A helical minibinder against an actinomycete cupin domain

The surface that the binder covered on this cupin domain-containing protein from Actinomycetes was formed by a strand near the N-terminus, a loop bearing proline, glutamate and histidine, and a largely nonpolar stretch near the C-terminus. The 74-residue binder laid its second helix across all three. All structures and binding effects described here were computed, and none was measured.

Target sequence: MTLHVHLQTARTVGTAAATMRTLASPSSEPTMPFAVWRTELPAGSRGPEHTIDVDQFVVVVEGVIDVTVERSTYVVRSGDGLKLPAGASRTVSASGPAAAATLTVGQPGARASVGDADPVLVPWTA

Starting binder: MLLRRLLRALRRFIRRFFRRKARRSKNPKYYELKGYIFDALISEALNKADEDEEAGREAFYEVVRPFLKMLSRR

Modelled complex:
């Protein structure tokens, strides 16, 4: 069992809008009760609107993000956190001139949907 | 390696597919989310292919299977 997770060797996946690096999940430790991952957002990036079926908590560790939760938009600065309740629709953006990075924790195996239609496993949480 | 080329081609196709669907659908956000997730799955499949060809091949099927299932919904 390896206790120290190094960012450069963490399980990493990417999209056109973001890079996700998993620090803890059942993929590396089957009984792990949490998923913890870093998200790296290039300046100007915008993720898809989605709903997640479990509670999540996000902390901004670099830069600034804009998060729309339902009808409210929150500007979350480095050092601050945001609660992301299960069932609430959200969109995450790094709208400013600089890249942003976050750490997020939640239950593993989160499923994402738009509305209730055809939820999909979020791979970096499993 | 042939698997990596196949995965990169699949990524280009899937990105185009979801972009077109989002433009033409009554529910564009659904296709934007699906496209985002498939893009991440292909990213993971490429990483696995770099480490081990069999793992990469398995990951390729884990992308293709749900994609084809989505296409066959009627």
């Amino acid at each position: 069992m390896t206790l120290h997770v190094h960012l450069q060797t963490a399980r990493t996946v990417g999209t056109a809008a973001a890079t996700m690096r998993t620090l803890a999940s059942p993929s590396s430790e089957p009984t792990m009760p949490f998923a913890v991952w870093r998200t790296e957002l290039p300046a100007g990036s915008r993720g898809p609107e989605h709903t997640i079926d479990v509670d999540q908590f996000v902390v901004v560790v670099e830069g600034v993000i804009d998060v729309t939760v339902e009808r409210s938009t929150y500007v979350v600065r480095s050092g601050d956190g945001l609660k992301l309740p299960a069932g609430a629709s959200r969109t995450v953006s790094a709208s400013g001139p600089a890249a942003a990075a976050t750490l997020t924790v939640g239950q593993p195996g989160a499923r994402a949907s738009v509305g209730d239609a055809d939820p999909v496993l979020v791979p970096w949480t499993a | 390696m042939l698997l990596r080329r196949l995965l990169r081609a699949l990524r280009r196709f899937i990105r185009r597919f979801f972009r077109r669907k989002a433009r033409r659908s009554k529910n564009p956000k659904y296709y934007e989310l699906k496209g985002y997730i498939f893009d991440a799955l292909i990213s993971e499949a490429l990483n696995k292919a770099d480490e081990d060809e069999e793992a990469g091949r398995e990951a390729f099927y884990e992308v293709v299977r749900p994609f084809l299932k989505m296409l066959s919904r009627r």

Every replacement was made in the binder. Each variant was built on and compared with the baseline, the best design up to that point.

1. The first variant combined Lys29→Glu, Tyr36→Gln, Glu44→Gln and Arg73→Lys. Tyr36 had packed on target Thr15, Pro48 and Trp124, while Lys29, Glu44 and Arg73 had formed salt bridges with target Glu49, Arg11 and Asp118, respectively. The calculation strongly disfavored the set and gave no reliable binding pose. Losing an aromatic ring and putting an acid beside Glu49 were both plausible causes.

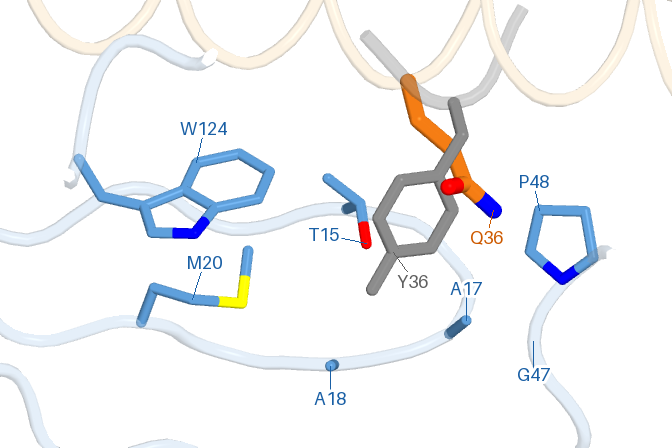
Tyr36→Gln near target Thr15, Pro48 and Trp124, with the old side chain gray, the new one orange and target residues blue. The close-ups each come from a single predicted structure, whose polar contacts are dashed; a bond that most other predictions lack is treated as absent in the text.

2. Ile37→Met was paired with Glu44→His. Ile37 had rested on target Val120, Pro123 and Trp124, and Glu44 on Val13 beside its salt bridge. The pair was expected to hurt considerably. Met37 traded target Pro123 for Val122, and His44 lay against target Arg11 and Val13 without a salt bridge. Binder Arg11, Tyr30 and Lys34 lost hydrogen bonds, although Tyr36 gained one. The disturbance thus spread along the interface and could not be assigned to either replacement.

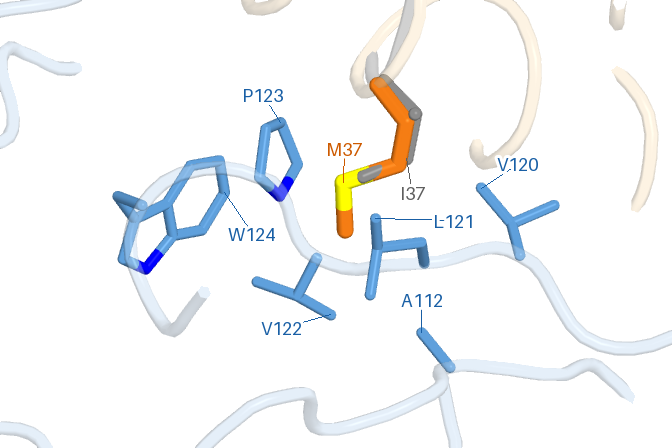
Ile37→Met beside target Val120, Val122, Pro123 and Trp124.

3. Arg20→Glu, Leu33→Phe, Tyr36→Trp and Leu41→Tyr came together. Arg20 had made no lasting contact. Leu33 had sat among target Pro48, His50, Ala112, Ser113 and Val114, Tyr36 on Thr15, Pro48 and Trp124, and Leu41 on Pro123. The calculation favored this variant, and it became the baseline. Phe33 exchanged target Pro48 for Val120, Trp36 added His50, and Tyr41 kept Pro123 while hydrogen-bonding to the Leu121 backbone. Glu20 stayed clear of the target. The larger rings probably covered the surface more fully, outweighing the loss of hydrogen bonds from binder Tyr30 and Lys34 to target Asp118, though no single replacement could take the credit.

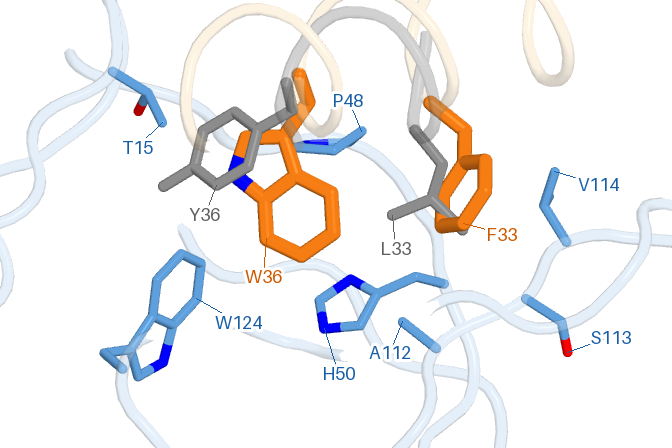
Leu33→Phe and Tyr36→Trp among target Thr15, Pro48, His50, Val114 and Trp124.

4. Glu32→Asp and Glu44→Arg altered two marginal positions. Glu32 had only grazed target Pro48, and Glu44 by now merely brushed target Arg11, Val13 and Pro123. Together they were expected to help, and both were carried forward. Asp32 still skimmed Pro48, Arg44 lightly touched Val13 and Pro123, and binder Phe33 lost target Val120. These contacts did not explain the gain.

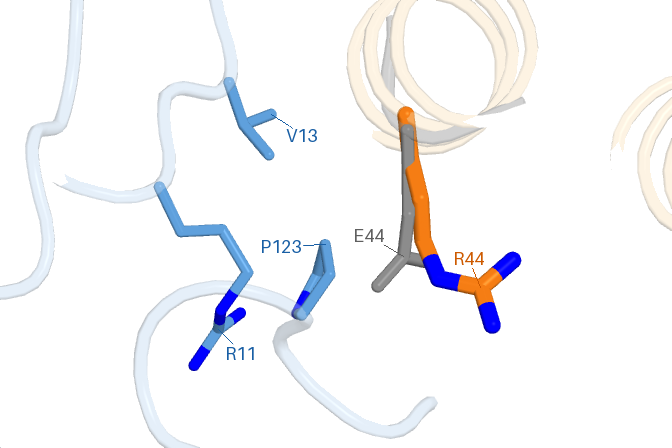
Glu44→Arg near target Arg11, Val13 and Pro123.

5. The next variant carried Tyr30→Arg, Asp39→Asn, Tyr41→Leu and Ser43→Met. Tyr30 had packed on target Ala117, and Tyr41 had engaged Leu121 and Pro123. Asp39 and Ser43 had lain along target Val13 to Thr15, hydrogen-bonding to the backbone of Ala16 and Gly14, respectively. The combination was heavily disfavored, with no dependable placement on the target. Leu41 could not supply the tyrosine's hydroxyl, and methionine was probably bulky for a site so near the strand.

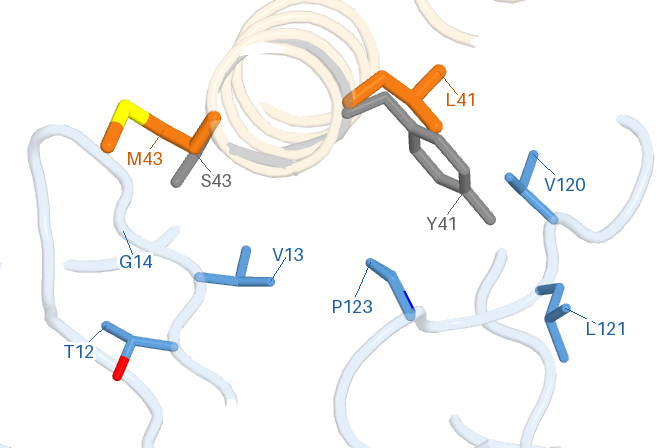
Tyr41→Leu and Ser43→Met laid onto the baseline pose, with target Val13, Gly14, Leu121 and Pro123.

6. Tyr30→Gln, Asp32→Leu, Asp39→Ser and Ala40→Ser were tested together. Tyr30 had touched target Ala117, Asp32 had skimmed Pro48, and Asp39 had engaged Thr15 and Ala16. Ala40 had made light contact with target Val13, Gly14, Thr15, Pro123 and Trp124. This set was expected to hurt badly, and its pose was uncertain. Ser39 may have been too short to reach the backbone, while Ser40 brought a hydroxyl into fairly nonpolar surroundings.

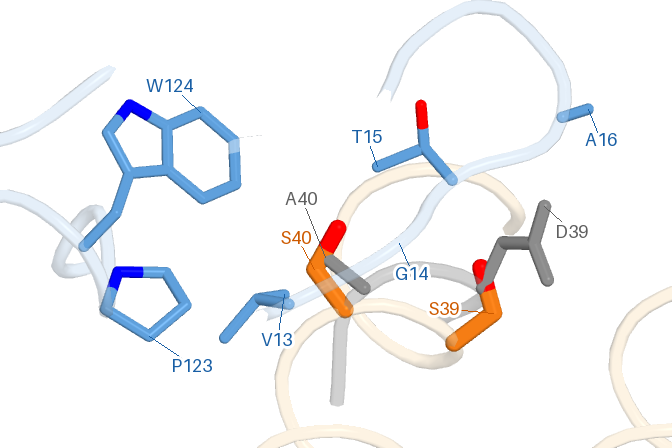
Ala40→Ser and Asp39→Ser near target Gly14, Thr15, Ala16 and Trp124.

7. Phe33→Gln accompanied Asp39→Leu. Phe33 had packed on target His50, Ala112, Ser113 and Val114, and Asp39 had bonded to the Ala16 backbone. The calculation disfavored the pair by a wide margin and could not place it confidently. Either mismatch might have sufficed: a polar amide replaced a packing ring, and a hydrocarbon replaced a hydrogen-bond acceptor.

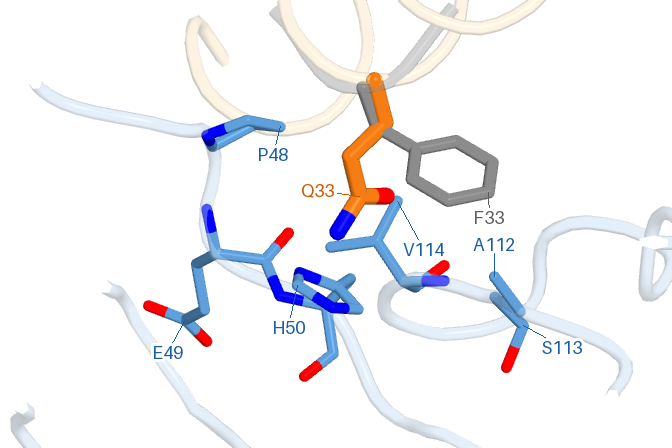
Phe33→Gln laid onto the baseline pose, beside target His50, Ala112, Ser113 and Val114.

8. Lys29→Phe and Ser43→Asp changed opposite ends of the contact helix. Lys29 had paired with target Glu49, and Ser43 had fitted against Val13 and Gly14. A large predicted penalty followed, without a trustworthy pose. Phenylalanine could not form the salt bridge, and aspartate, lacking serine's hydrogen-bond donor, may have suited the Gly14 backbone poorly.

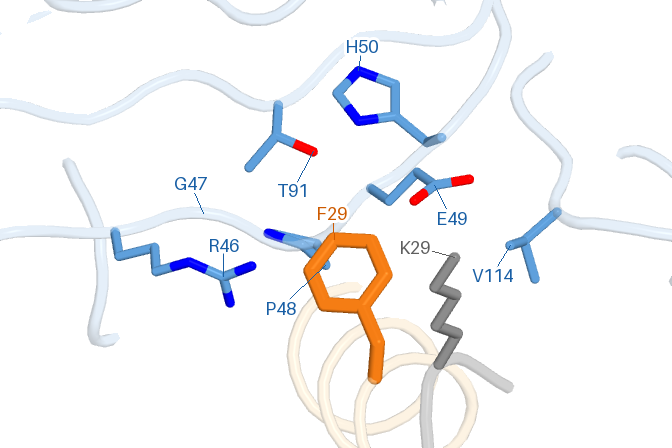
Lys29→Phe laid onto the baseline pose, near target Pro48, Glu49 and Val114.

9. Asp32→Asn was combined with Phe33→His. Asp32 had been at the edge of target Pro48, and Phe33 against His50 and Ala112 to Val114. The variant was strongly disfavored, and no pose was well supported. Since position 32 contributed so little contact, the smaller, more polar ring at 33 was the likelier cause, although it was not tested alone.

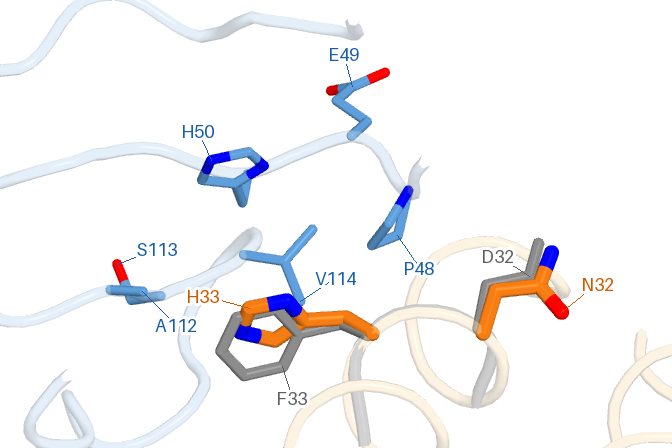
Phe33→His and Asp32→Asn laid onto the baseline pose, near target Pro48, His50 and Val114.

10. This variant introduced Arg15→Met, Asp39→Glu, Ala40→Leu and Arg44→Lys. Arg15 had brushed target Thr15 and Ala16, both of which Asp39 had engaged. Ala40 had sat lightly between the strand and target Trp124, and Arg44 had grazed Val13 and Pro123. The replacements were expected to hurt substantially. Glu39 and Lys44 kept their predecessors' contacts, Met15 had no steady partner, and Leu40 packed on target Gly14, Thr15 and Trp124. However, binder Trp36 exchanged target Thr15 for Ala112, and binder Arg11 lost its hydrogen bond to target Gly14. Extra bulk at 39 and 40 may have displaced these neighbors.

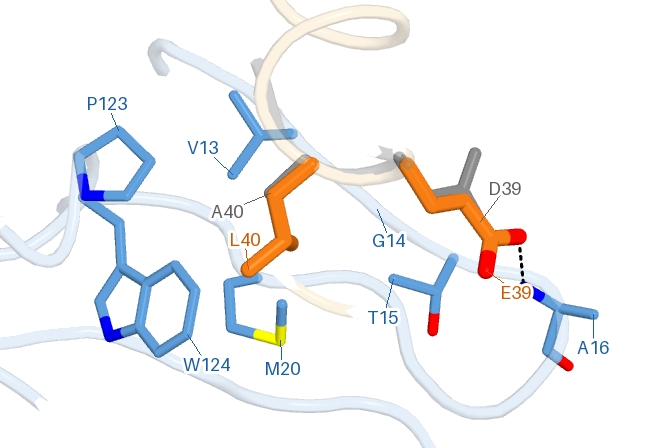
Ala40→Leu and Asp39→Glu against target Gly14, Thr15, Ala16 and Trp124.

11. Asp39→Gln, Ala40→Val, Tyr41→Ile and Asn47→Phe were made at once. Asp39, Tyr41 and Asn47 had hydrogen-bonded to the backbone of target Ala16, Leu121 and Thr12, respectively, and Ala40 had lain close to the strand. The calculation heavily disfavored the result and left its placement unresolved. Ile41 and Phe47 had no polar groups to maintain those bonds, and the branched valine and isoleucine may also have suited the helix poorly.

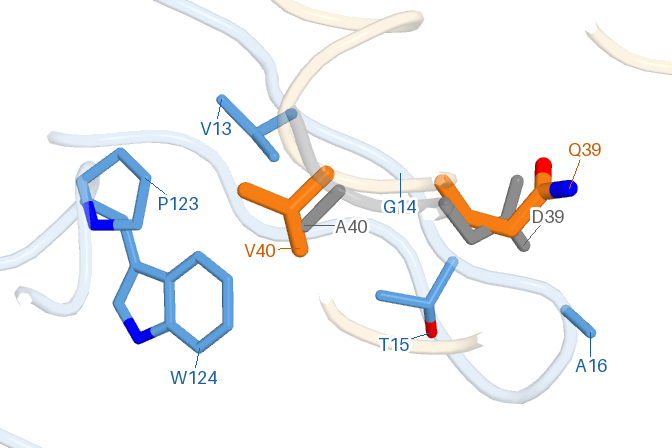
Ala40→Val and Asp39→Gln near target Thr15, Ala16, Pro123 and Trp124.

12. Asp32→Tyr and Phe33→Met replaced the acid that skimmed target Pro48 and the ring that lay on His50 and Ala112 to Val114. They were expected to hurt greatly, and no convincing pose emerged. Methionine preserved nonpolar character, so the flat shape of phenylalanine may have mattered, but the much larger residue at 32 could equally have interfered.

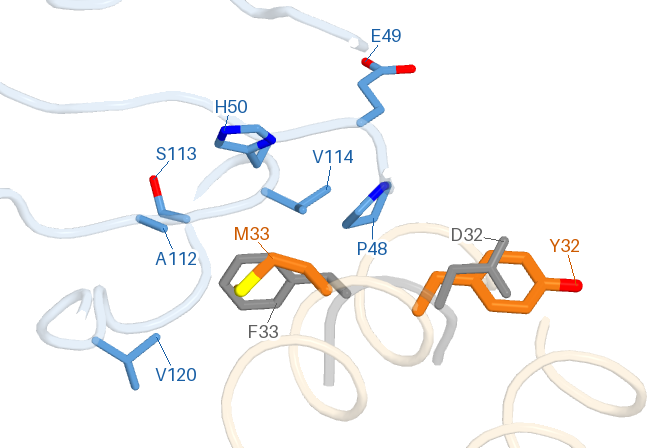
Phe33→Met and Asp32→Tyr near target Pro48, His50, Val114 and Val120.

13. Phe33→Ile was joined by Tyr41→Arg. Phe33 had covered the patch around target His50 and Val114, while Tyr41 had packed on Pro123 and bonded to Leu121. This pair was sharply disfavored and lacked a reliable pose. Neither a branched aliphatic group nor a flexible charged chain was likely to reproduce the packing of a ring, though their effects could not be separated.

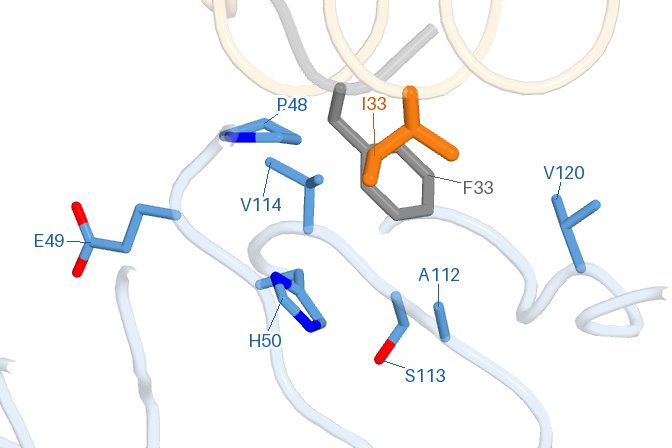
Phe33→Ile laid out beside target His50, Ala112, Ser113 and Val114.

14. Arg11→Leu, Ile14→Val and Phe17→Glu in the first helix accompanied Tyr41→Phe. Binder Arg11 had hydrogen-bonded to the backbone of target Gly14, and Tyr41 to that of Leu121. Ile14 and Phe17 had made no regular target contact. The calculation disfavored the variant strongly. Phe41 packed on target Val120 and Pro123, but both hydrogen bonds were gone, and none of the new first-helix residues engaged the target. The lost bonds offered one explanation, and a charge in place of Phe17 might also have unsettled the binder's fold.

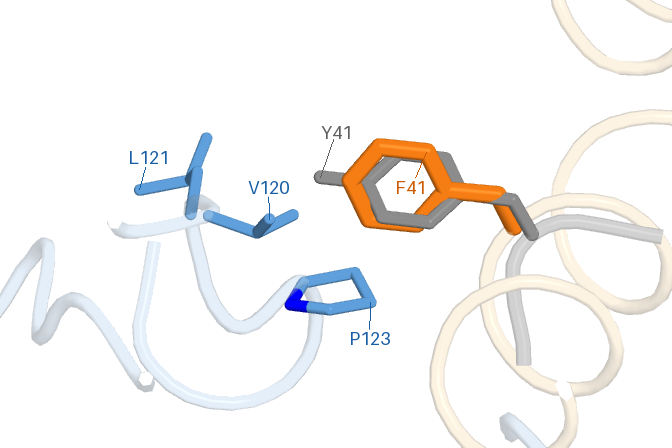
Tyr41→Phe beside target Val120, Leu121 and Pro123.

15. Arg15→Asn was paired with Ile37→Met. Arg15 had only brushed target Thr15 and Ala16, and Ile37 in this baseline packed on Val120 alone. The pair was expected to help and formed the new baseline. Met37 reached both Val120 and Trp124 of the target, binder Phe33 regained Val120, and Asn15 made no lasting contact. The longer, flexible methionine plausibly filled this nonpolar patch better. It had also appeared in the disfavored variant 2, so any benefit may have depended on the surrounding aromatic residues, or the accompanying replacements may have decided the outcomes.

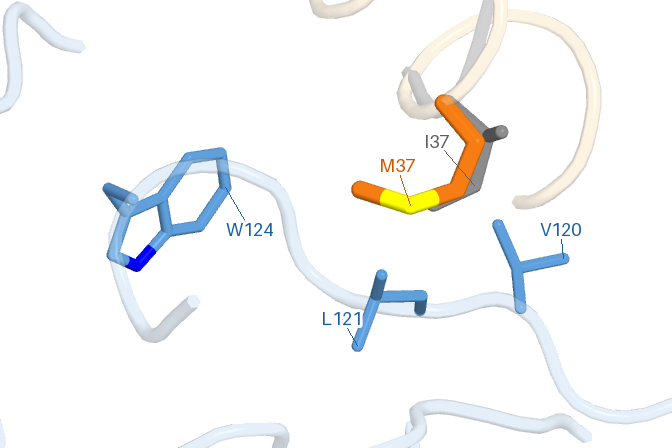
Ile37→Met beside target Val120, Leu121 and Trp124.

16. Arg44→Asp came with Met70→Phe. Arg44 had lightly touched target Val13 and Pro123, while Met70, in the third helix, had no steady target partner. The two were expected to hurt severely. Asp44 formed a salt bridge with target Arg11 and packed on Val13, and Phe70 stayed off the interface. Binder Lys48, however, came close to the like-charged target Arg11. That repulsion, or altered packing within the binder around Phe70, may have outweighed the new salt bridge.

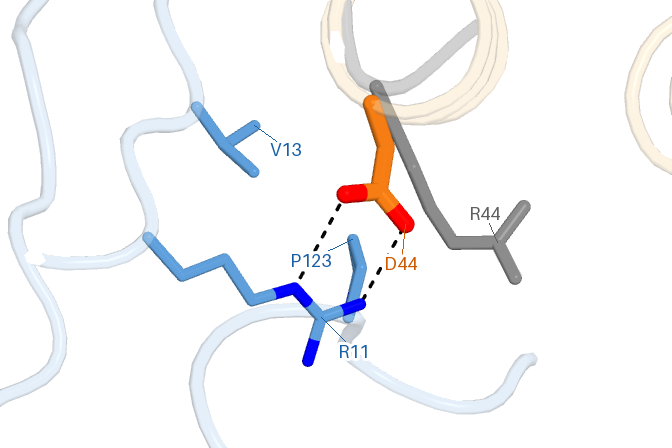
Arg44→Asp near target Arg11, Val13 and Pro123.

The best design was variant 15, which the calculation favored greatly over the start and placed confidently on the target. It carried Arg15→Asn, Arg20→Glu, Glu32→Asp, Leu33→Phe, Tyr36→Trp, Ile37→Met, Leu41→Tyr and Glu44→Arg.

Final binder: MLLRRLLRALRRFINRFFREKARRSKNPKYYDFKGWMFDAYISRALNKADEDEEAGREAFYEVVRPFLKMLSRR

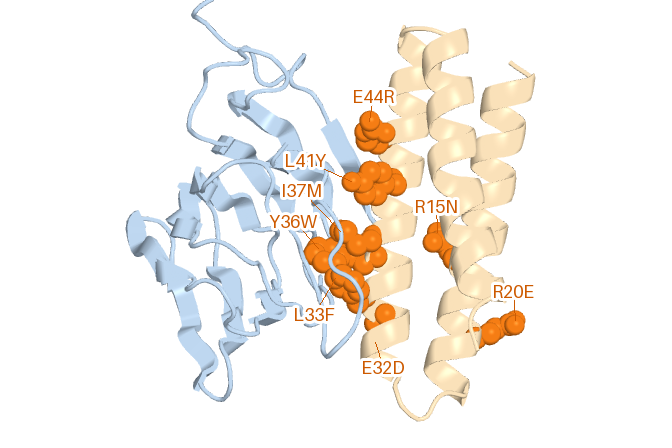
The final complex, with the target pale blue, the binder pale orange and side chains differing from the start shown as orange spheres.

The predictions favored a second helix with large, mostly nonpolar side chains at its center: Phe33 against target His50, Ala112 to Val114 and Val120; Trp36 across Thr15, Pro48, His50 and Trp124; and Met37 on Val120 and Trp124. Binder Tyr41 added a ring on target Pro123 and a hydroxyl for the Leu121 backbone. Along the target's strand, they favored a small Ala40 and compact polar groups, with binder Asp39, Ser43 and Asn47 bonding to the backbone of Ala16, Gly14 and Thr12. Binder Arg11 also reached target Gly14, and Lys29 and Arg73 supplied positive charges for target Glu49 and Asp118.

The changes to avoid, on these predictions, were replacing Phe33, adding bulk at 39 or 40, and removing the groups that bonded to the target backbone. An added salt bridge at 44 did not guarantee a gain. Because every variant changed several residues, these preferences were inferences from combinations.